User: The target is mitochondrial cytochrome c oxidase assembly factor 4 homolog, from Neoptera: MLDFWRKEEPKQDEDEDPVTRLMKQTGCLELHHEVQYCIAERKDWRLCQEEVKKFRSCMDAYNAKRKESLK

The starting binder is an antibody Fv: VH: EVQLVESGGGLVQPKGSLKLSCATSGFTSSNDSMHWVRQAPGKDLEWVARIDNKAQNYATYYAASVKDRITISRDDSQSMLYLEMNSLRSEDTAMYYCVRENVRSFPGKTNFWGQGTTLTVSS VL: EIQMTQTTSSLSASLGDRVTISCRASQDIDNYLNWYQQQPDGAVKLLIYYAYMLRSGVPSRFSGSGSGTDYSLTITNLEQEDIATYFCQQRSEDPDTFGGGTKLEIK

Here is the predicted structure of the unmutated complex.
Amino acid sequence: MLDFWRKEEPKQDEDEDPVTRLMKQTGCLELHHEVQYCIAERKDWRLCQEEVKKFRSCMDAYNAKRKESLK
Amino acid sequence: EVQLVESGGGLVQPKGSLKLSCATSGFTSSNDSMHWVRQAPGKDLEWVARIDNKAQNYATYYAASVKDRITISRDDSQSMLYLEMNSLRSEDTAMYYCVRENVRSFPGKTNFWGQGTTLTVSS
Amino acid sequence: EIQMTQTTSSLSASLGDRVTISCRASQDIDNYLNWYQQQPDGAVKLLIYYAYMLRSGVPSRFSGSGSGTDYSLTITNLEQEDIATYFCQQRSEDPDTFGGGTKLEIK
Repeated sequence: MLDFWRKEEPKQDEDEDPVTRLMKQTGCLELHHEVQYCIAERKDWRLCQEEVKKFRSCMDAYNAKRKESLK
Repeated sequence: EVQLVESGGGLVQPKGSLKLSCATSGFTSSNDSMHWVRQAPGKDLEWVARIDNKAQNYATYYAASVKDRITISRDDSQSMLYLEMNSLRSEDTAMYYCVRENVRSFPGKTNFWGQGTTLTVSS
Repeated sequence: EIQMTQTTSSLSASLGDRVTISCRASQDIDNYLNWYQQQPDGAVKLLIYYAYMLRSGVPSRFSGSGSGTDYSLTITNLEQEDIATYFCQQRSEDPDTFGGGTKLEIK
């Protein structure tokens, strides 16, 4: 649960950003964080292409498995 | 709340010059790359130019179709983006949008568009 | 430069319908694909970034899918406000290029 404007511990019904919720479901949350960390350090997403490629590979694998399971 | 307001459009003679402006508010522009995108009547959107933020030394990039005829610039202290256009041609007739991209967010996540200003190059 | 193709230039559907708008890139764009809504008055809004990530504040009846060269925007439960032109854009390499748009009309 993420609520960036609150300094208290997040409440269960305080909503995460929808993208973070998706990332938890995919198992790619750590790689998504690595992209965010790189962007925070380098201050431009264009400088973080290695991290984005790793994240993409994770998401592509998740989506491929999901499509197979829905068949 | 992010707002972008383009101005400076109008009717211009061929080979003439014009400078478009974009006033931006809301979030600080220091995180943003700024773009100009245009759309000729009945045509596709066409990216025109980008200027990066201070951390990237305000690097500029131009579409091949307009290179050497236009200059993108910004003034962060006044929250302004500019597009200076020279040697105007009939194909430059279009709606011009300024677009603000927060590069410190996930790729593509934070793009804000103005309402546009129209440039017409007379025939 | 990367060419983006939306083969359907216009589409008519009924309120409540489900529609899918396709976009193809001339090469793999690594999911650097945005979808935009352009209103009849020219106003442009970002709907989806990175192929399938819904921008905050966009209704959940909008969704994106695809990878590599083939991408889709799906709109369910069509509403009157969805009358617009929908564009894809790649951001994989400069220049950022756009598809030709798909105009959605509601019968």

Where does it sit?

Advisor: Its loops cover a mostly helical surface, with hydrophobic residues such as Trp45, Val52 and Phe55 among charged ones such as Arg46, Arg56 and Asp60. Every structure and effect on binding here is computed, not measured. H: and L: mark the binder's heavy and light chains, each numbered sequentially; target residues have no prefix.

User: H:Glu101, in CDR-H3, hydrogen-bonds to Trp45 and forms a salt bridge with Arg46. Does H:E101L make the binder less effective?

Advisor: Yes, far less, by prediction, and no reliable pose emerges. Leucine can make neither polar interaction, which probably explains the loss.

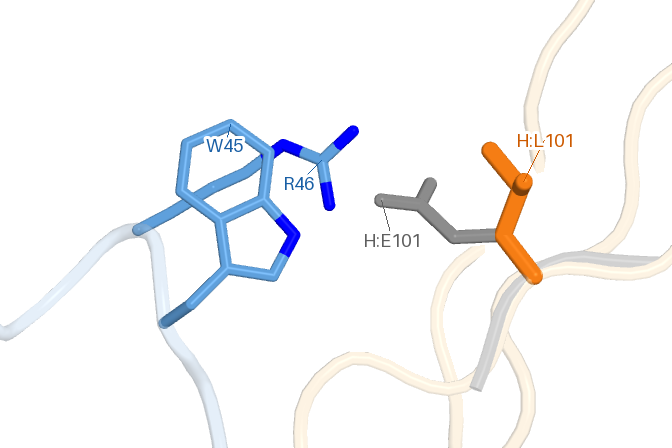
H:E101L overlaid on the baseline pose, with the old side chain gray, the new one orange, and target Trp45 and Arg46 blue. In every panel, a dashed line is a polar contact in that particular model; the text follows the consensus of the predictions, so the two can differ.

User: In CDR-L1, L:Asp30 lies against Arg56 and pairs with its charge. How would binding shift with L:D30I?

Advisor: It would likely weaken. The placement becomes uncertain, but isoleucine cannot form a salt bridge, so the acid seems to matter.

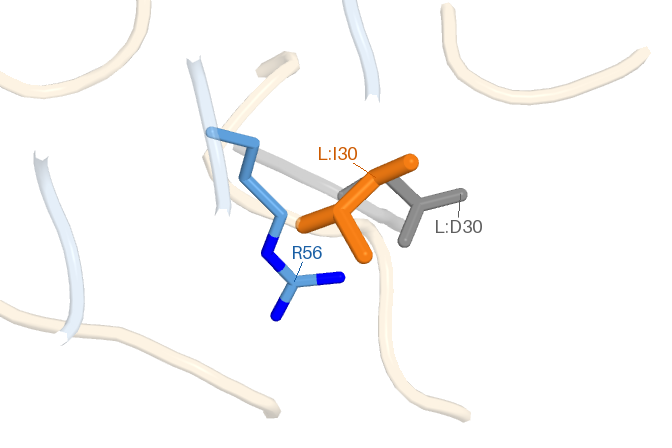
L:D30I overlaid on the baseline pose, beside Arg56.

User: H:Val103, in CDR-H3, rests on Asp44 and shares a backbone hydrogen bond with Trp45. What's the verdict on H:V103I?

Advisor: Favourable: predicted binding improves, and this becomes the baseline. Isoleucine keeps both contacts, while Arg46 switches its salt bridge from H:Glu101 to H:Asp52. The extra carbon may fill the space better without disturbing the backbone.

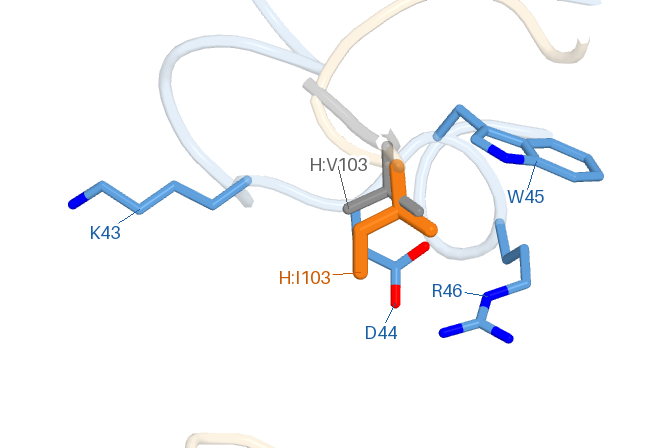
H:V103I with Lys43, Asp44, Trp45 and Arg46.

User: L:Tyr32, in CDR-L1, touches Trp45, Gln49 and Val52, and hydrogen-bonds to Gln49. Would L:Y32F disrupt binding?

Advisor: Yes, binding is expected to suffer, and the pose is uncertain. Only the hydroxyl is removed, which points to the Gln49 bond as important.

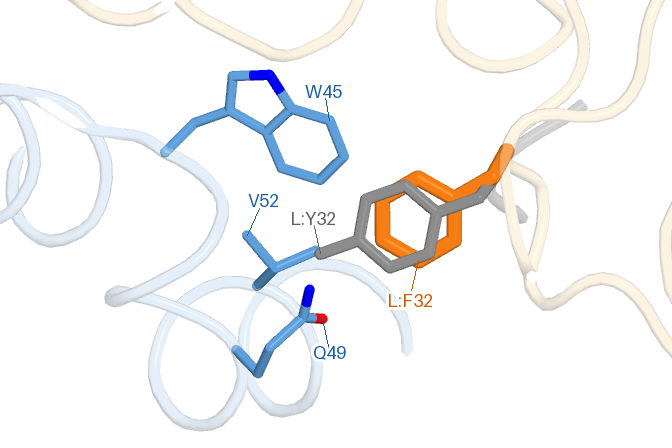
L:Y32F with Trp45, Gln49 and Val52.

User: L:Tyr52, in CDR-L2, leans on Met59. Would you keep L:Y52I or drop it?

Advisor: Drop it; predicted binding falls sharply, with no dependable pose. A branched side chain is probably a poor substitute for a broad ring against methionine.

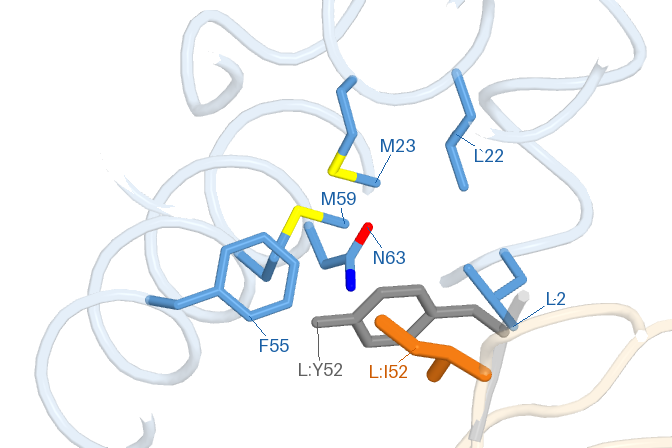
L:Y52I with Met59 and nearby Leu22, Phe55 and Asn63.

User: H:Thr110, in CDR-H3, has no stable contact with the target. Does H:T110S make the binder less effective?

Advisor: No, it is predicted to be more effective and joins the baseline. Serine makes no stable contact either, but H:Ile103 now reaches Arg46, and L:Asp30 pairs with Lys53. The effect looks indirect, perhaps through the loop's shape.

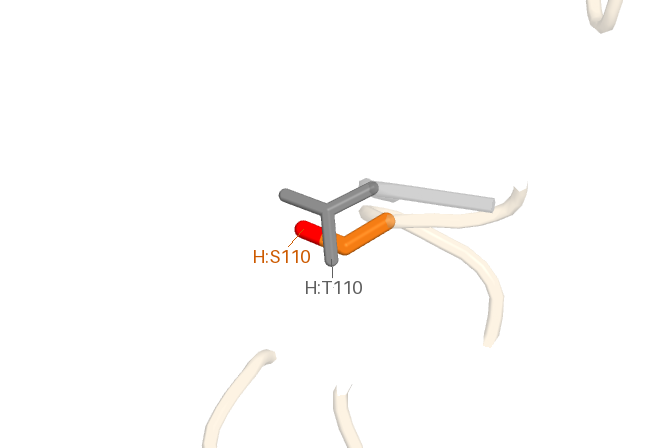
H:T110S, with no target residue close enough to draw.

User: L:Arg55, in CDR-L2, also lacks a lasting target contact. How would binding shift with L:R55E?

Advisor: It would likely weaken. The glutamate stays off the target too. L:Asp30 gains packing on Arg56 but loses Lys53, H:Ile103 leaves Arg46, and L:Ser67 loses a hydrogen bond to Asp60. No direct contact explains why reversing this charge has such effects.

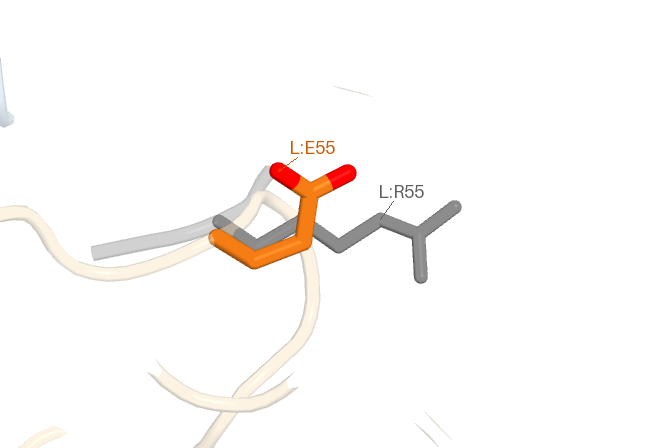
L:R55E, with no target residue near enough to show.

User: Back to L:Tyr32, which sits on Trp45 and Val52 and bonds to Gln49. What's the verdict on L:Y32L?

Advisor: Unfavourable, with weaker predicted binding. Leucine retains only Trp45, and L:Asn31 loses its bond to Asp60, although H:Gln56 gains hydrogen bonds to Asp44 and Arg46. Together with the phenylalanine result, this suggests that hydrophobic bulk without tyrosine's hydroxyl is not enough.

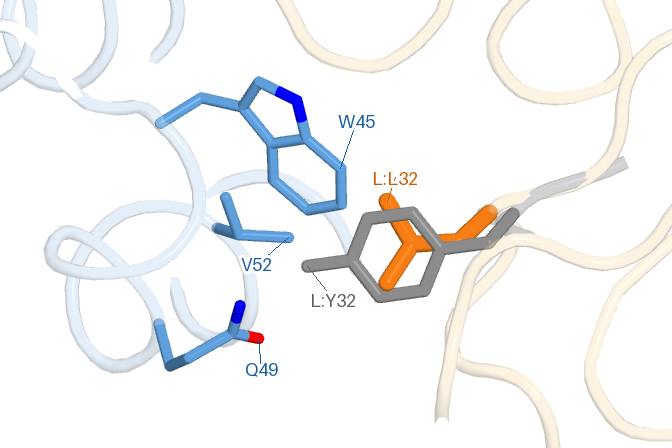
L:Y32L with Trp45, Gln49 and Val52.

User: L:Arg91, in CDR-L3, lies against Trp45 in the baseline. Would L:R91L disrupt binding?

Advisor: No, modelled binding is about the same, so the baseline stands. Leucine only grazes Trp45, and the contacts of H:Ile103 with Arg46 and L:Asp30 with Lys53 disappear. Removing a positive charge that started out near Arg46 may offset the poorer packing.

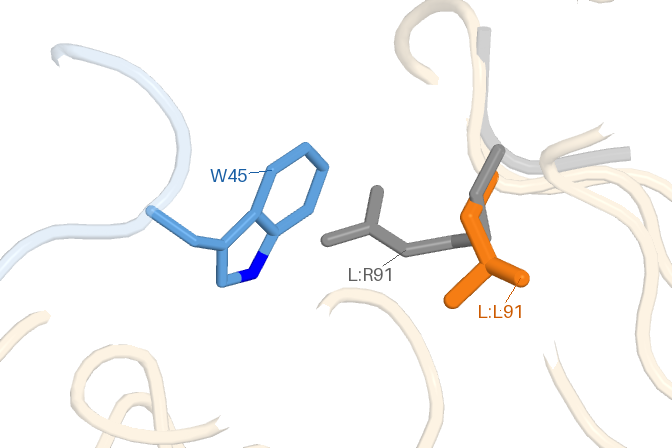
L:R91L beside Trp45.

User: And L:R91F, replacing that same arginine on Trp45: keep it or drop it?

Advisor: Keep it; predicted binding improves, making this the baseline. Phenylalanine packs against Trp45, plausibly because it offers a broad aromatic surface without the charge. Elsewhere, L:Leu54 meets Pro18 and L:Asp30 settles against Arg56. The salt bridges from L:Asp28 to Arg56 and L:Asp30 to Lys53 go, as does L:Ser67's bond to Asp60.

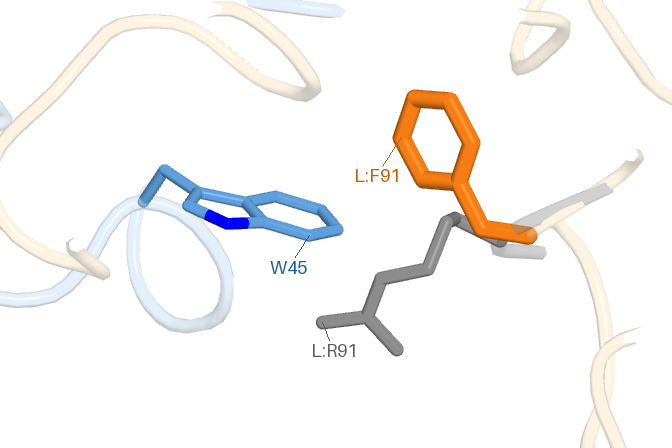
L:R91F beside Trp45.

User: L:Tyr52 still rests on Met59. Does L:Y52V make the binder less effective?

Advisor: Yes, much less, according to the prediction. Valine merely brushes Leu22 and Met59, and L:Asn31 loses its bond to Asp60. Like isoleucine, it apparently lacks the ring's reach and breadth.

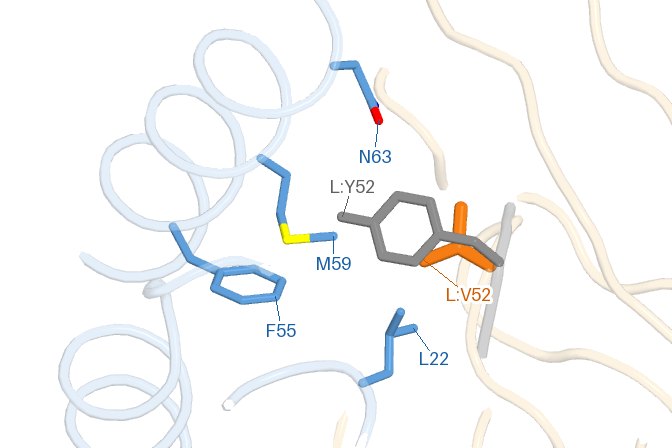
L:Y52V with Leu22, Phe55, Met59 and Asn63.

User: H:Phe106, in CDR-H3, nestles against His32, Val35 and Phe55. How would binding shift with H:F106D?

Advisor: It would likely weaken greatly, and no trustworthy pose is found. Aspartate would strip away the ring's packing and put a charge in a largely hydrophobic patch, both probably costly.

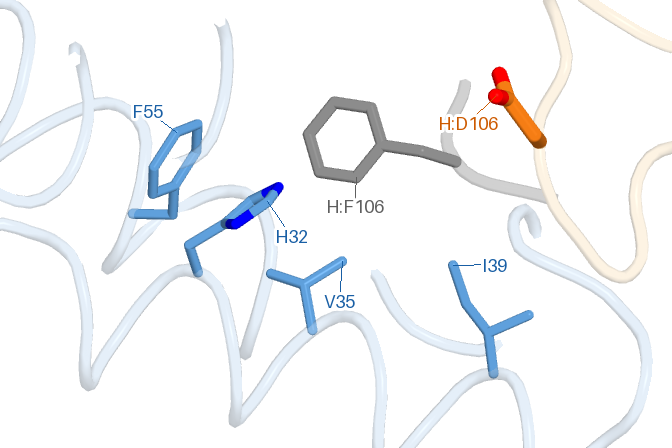
H:F106D overlaid on the baseline pose, with His32, Val35, Ile39 and Phe55.

User: L:Met53, in CDR-L2, touches Val19, Met23 and Phe55. What's the verdict on L:M53L?

Advisor: Neutral. Predicted binding hardly moves, and the baseline keeps methionine. Leucine holds only Val19, so the other contacts may contribute little.

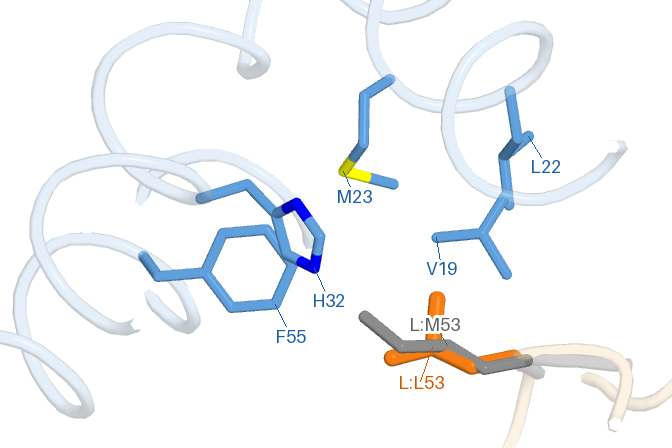
L:M53L with Val19, Met23 and Phe55.

User: L:Asn31, in CDR-L1, lies against Arg56 and hydrogen-bonds to Asp60. Would L:N31R disrupt binding?

Advisor: Yes, severely, in the prediction. Arginine does form a salt bridge with Asp60, but the packing on Arg56 is gone. A long, positive side chain beside Arg56 probably costs more than the new pairing returns.

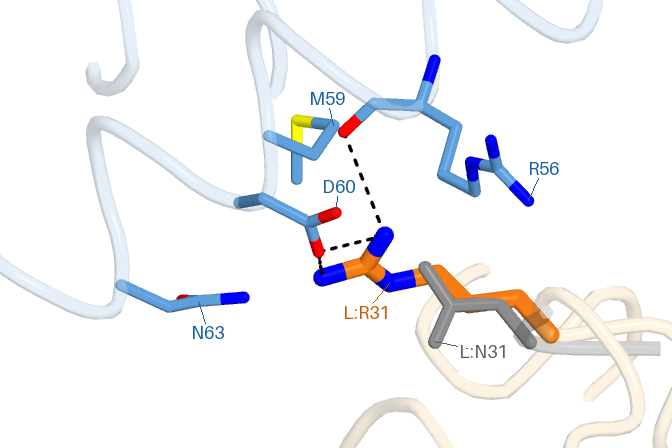
L:N31R with Arg56, Met59, Asp60 and Asn63.

User: L:Phe91 now sits on Trp45. Would you keep L:F91T or drop it?

Advisor: Drop it; computed binding is far weaker. Threonine has no consistent target contact, and H:Ile103 slips off Arg46. H:Glu101 regains its salt bridge with Arg46 and L:Met53 reaches His32, without making up the loss. Threonine is probably too short, since arginine, leucine and phenylalanine all reach Trp45 to some degree.

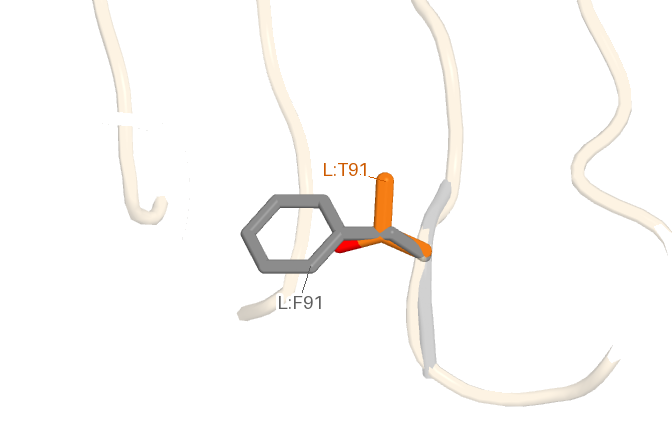
L:F91T with the baseline binder overlaid on the new pose and no target residue close enough to draw.

User: Which design comes out best?

Advisor: The one carrying H:V103I + H:T110S + L:R91F, which has a confidently modelled interface and is predicted to bind far better than the start.

Its sequence is: VH: EVQLVESGGGLVQPKGSLKLSCATSGFTSSNDSMHWVRQAPGKDLEWVARIDNKAQNYATYYAASVKDRITISRDDSQSMLYLEMNSLRSEDTAMYYCVRENIRSFPGKSNFWGQGTTLTVSS VL: EIQMTQTTSSLSASLGDRVTISCRASQDIDNYLNWYQQQPDGAVKLLIYYAYMLRSGVPSRFSGSGSGTDYSLTITNLEQEDIATYFCQQFSEDPDTFGGGTKLEIK

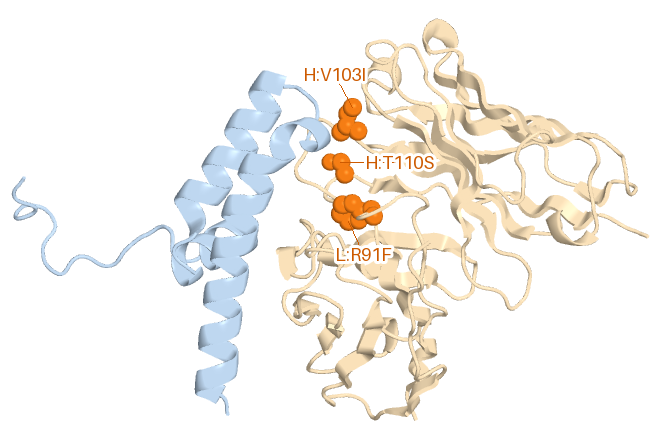
The final complex, with the target pale blue, the binder pale orange and the changed side chains as orange spheres.

User: What does this target want from a binder?

Advisor: The predictions favor aromatic side chains on its hydrophobic surfaces: L:Phe91 on Trp45, H:Phe106 against His32, Val35 and Phe55, L:Tyr52 on Met59, and L:Tyr32 on Trp45 and Val52, with its hydroxyl available to Gln49.

Around these, they favor well-matched polar partners: H:Glu101 for Trp45, L:Asp30 for Arg56 and the compact, neutral L:Asn31 for Asp60. Isoleucine suits H:103, where the backbone bonds to Trp45, and serine at H:110 seems to help indirectly. L:53 accepts methionine or leucine.

They disfavor trading those rings for smaller side chains, replacing either acid with a hydrophobic residue, and putting glutamate at L:55 or arginine at L:31, even though that arginine gains a salt bridge.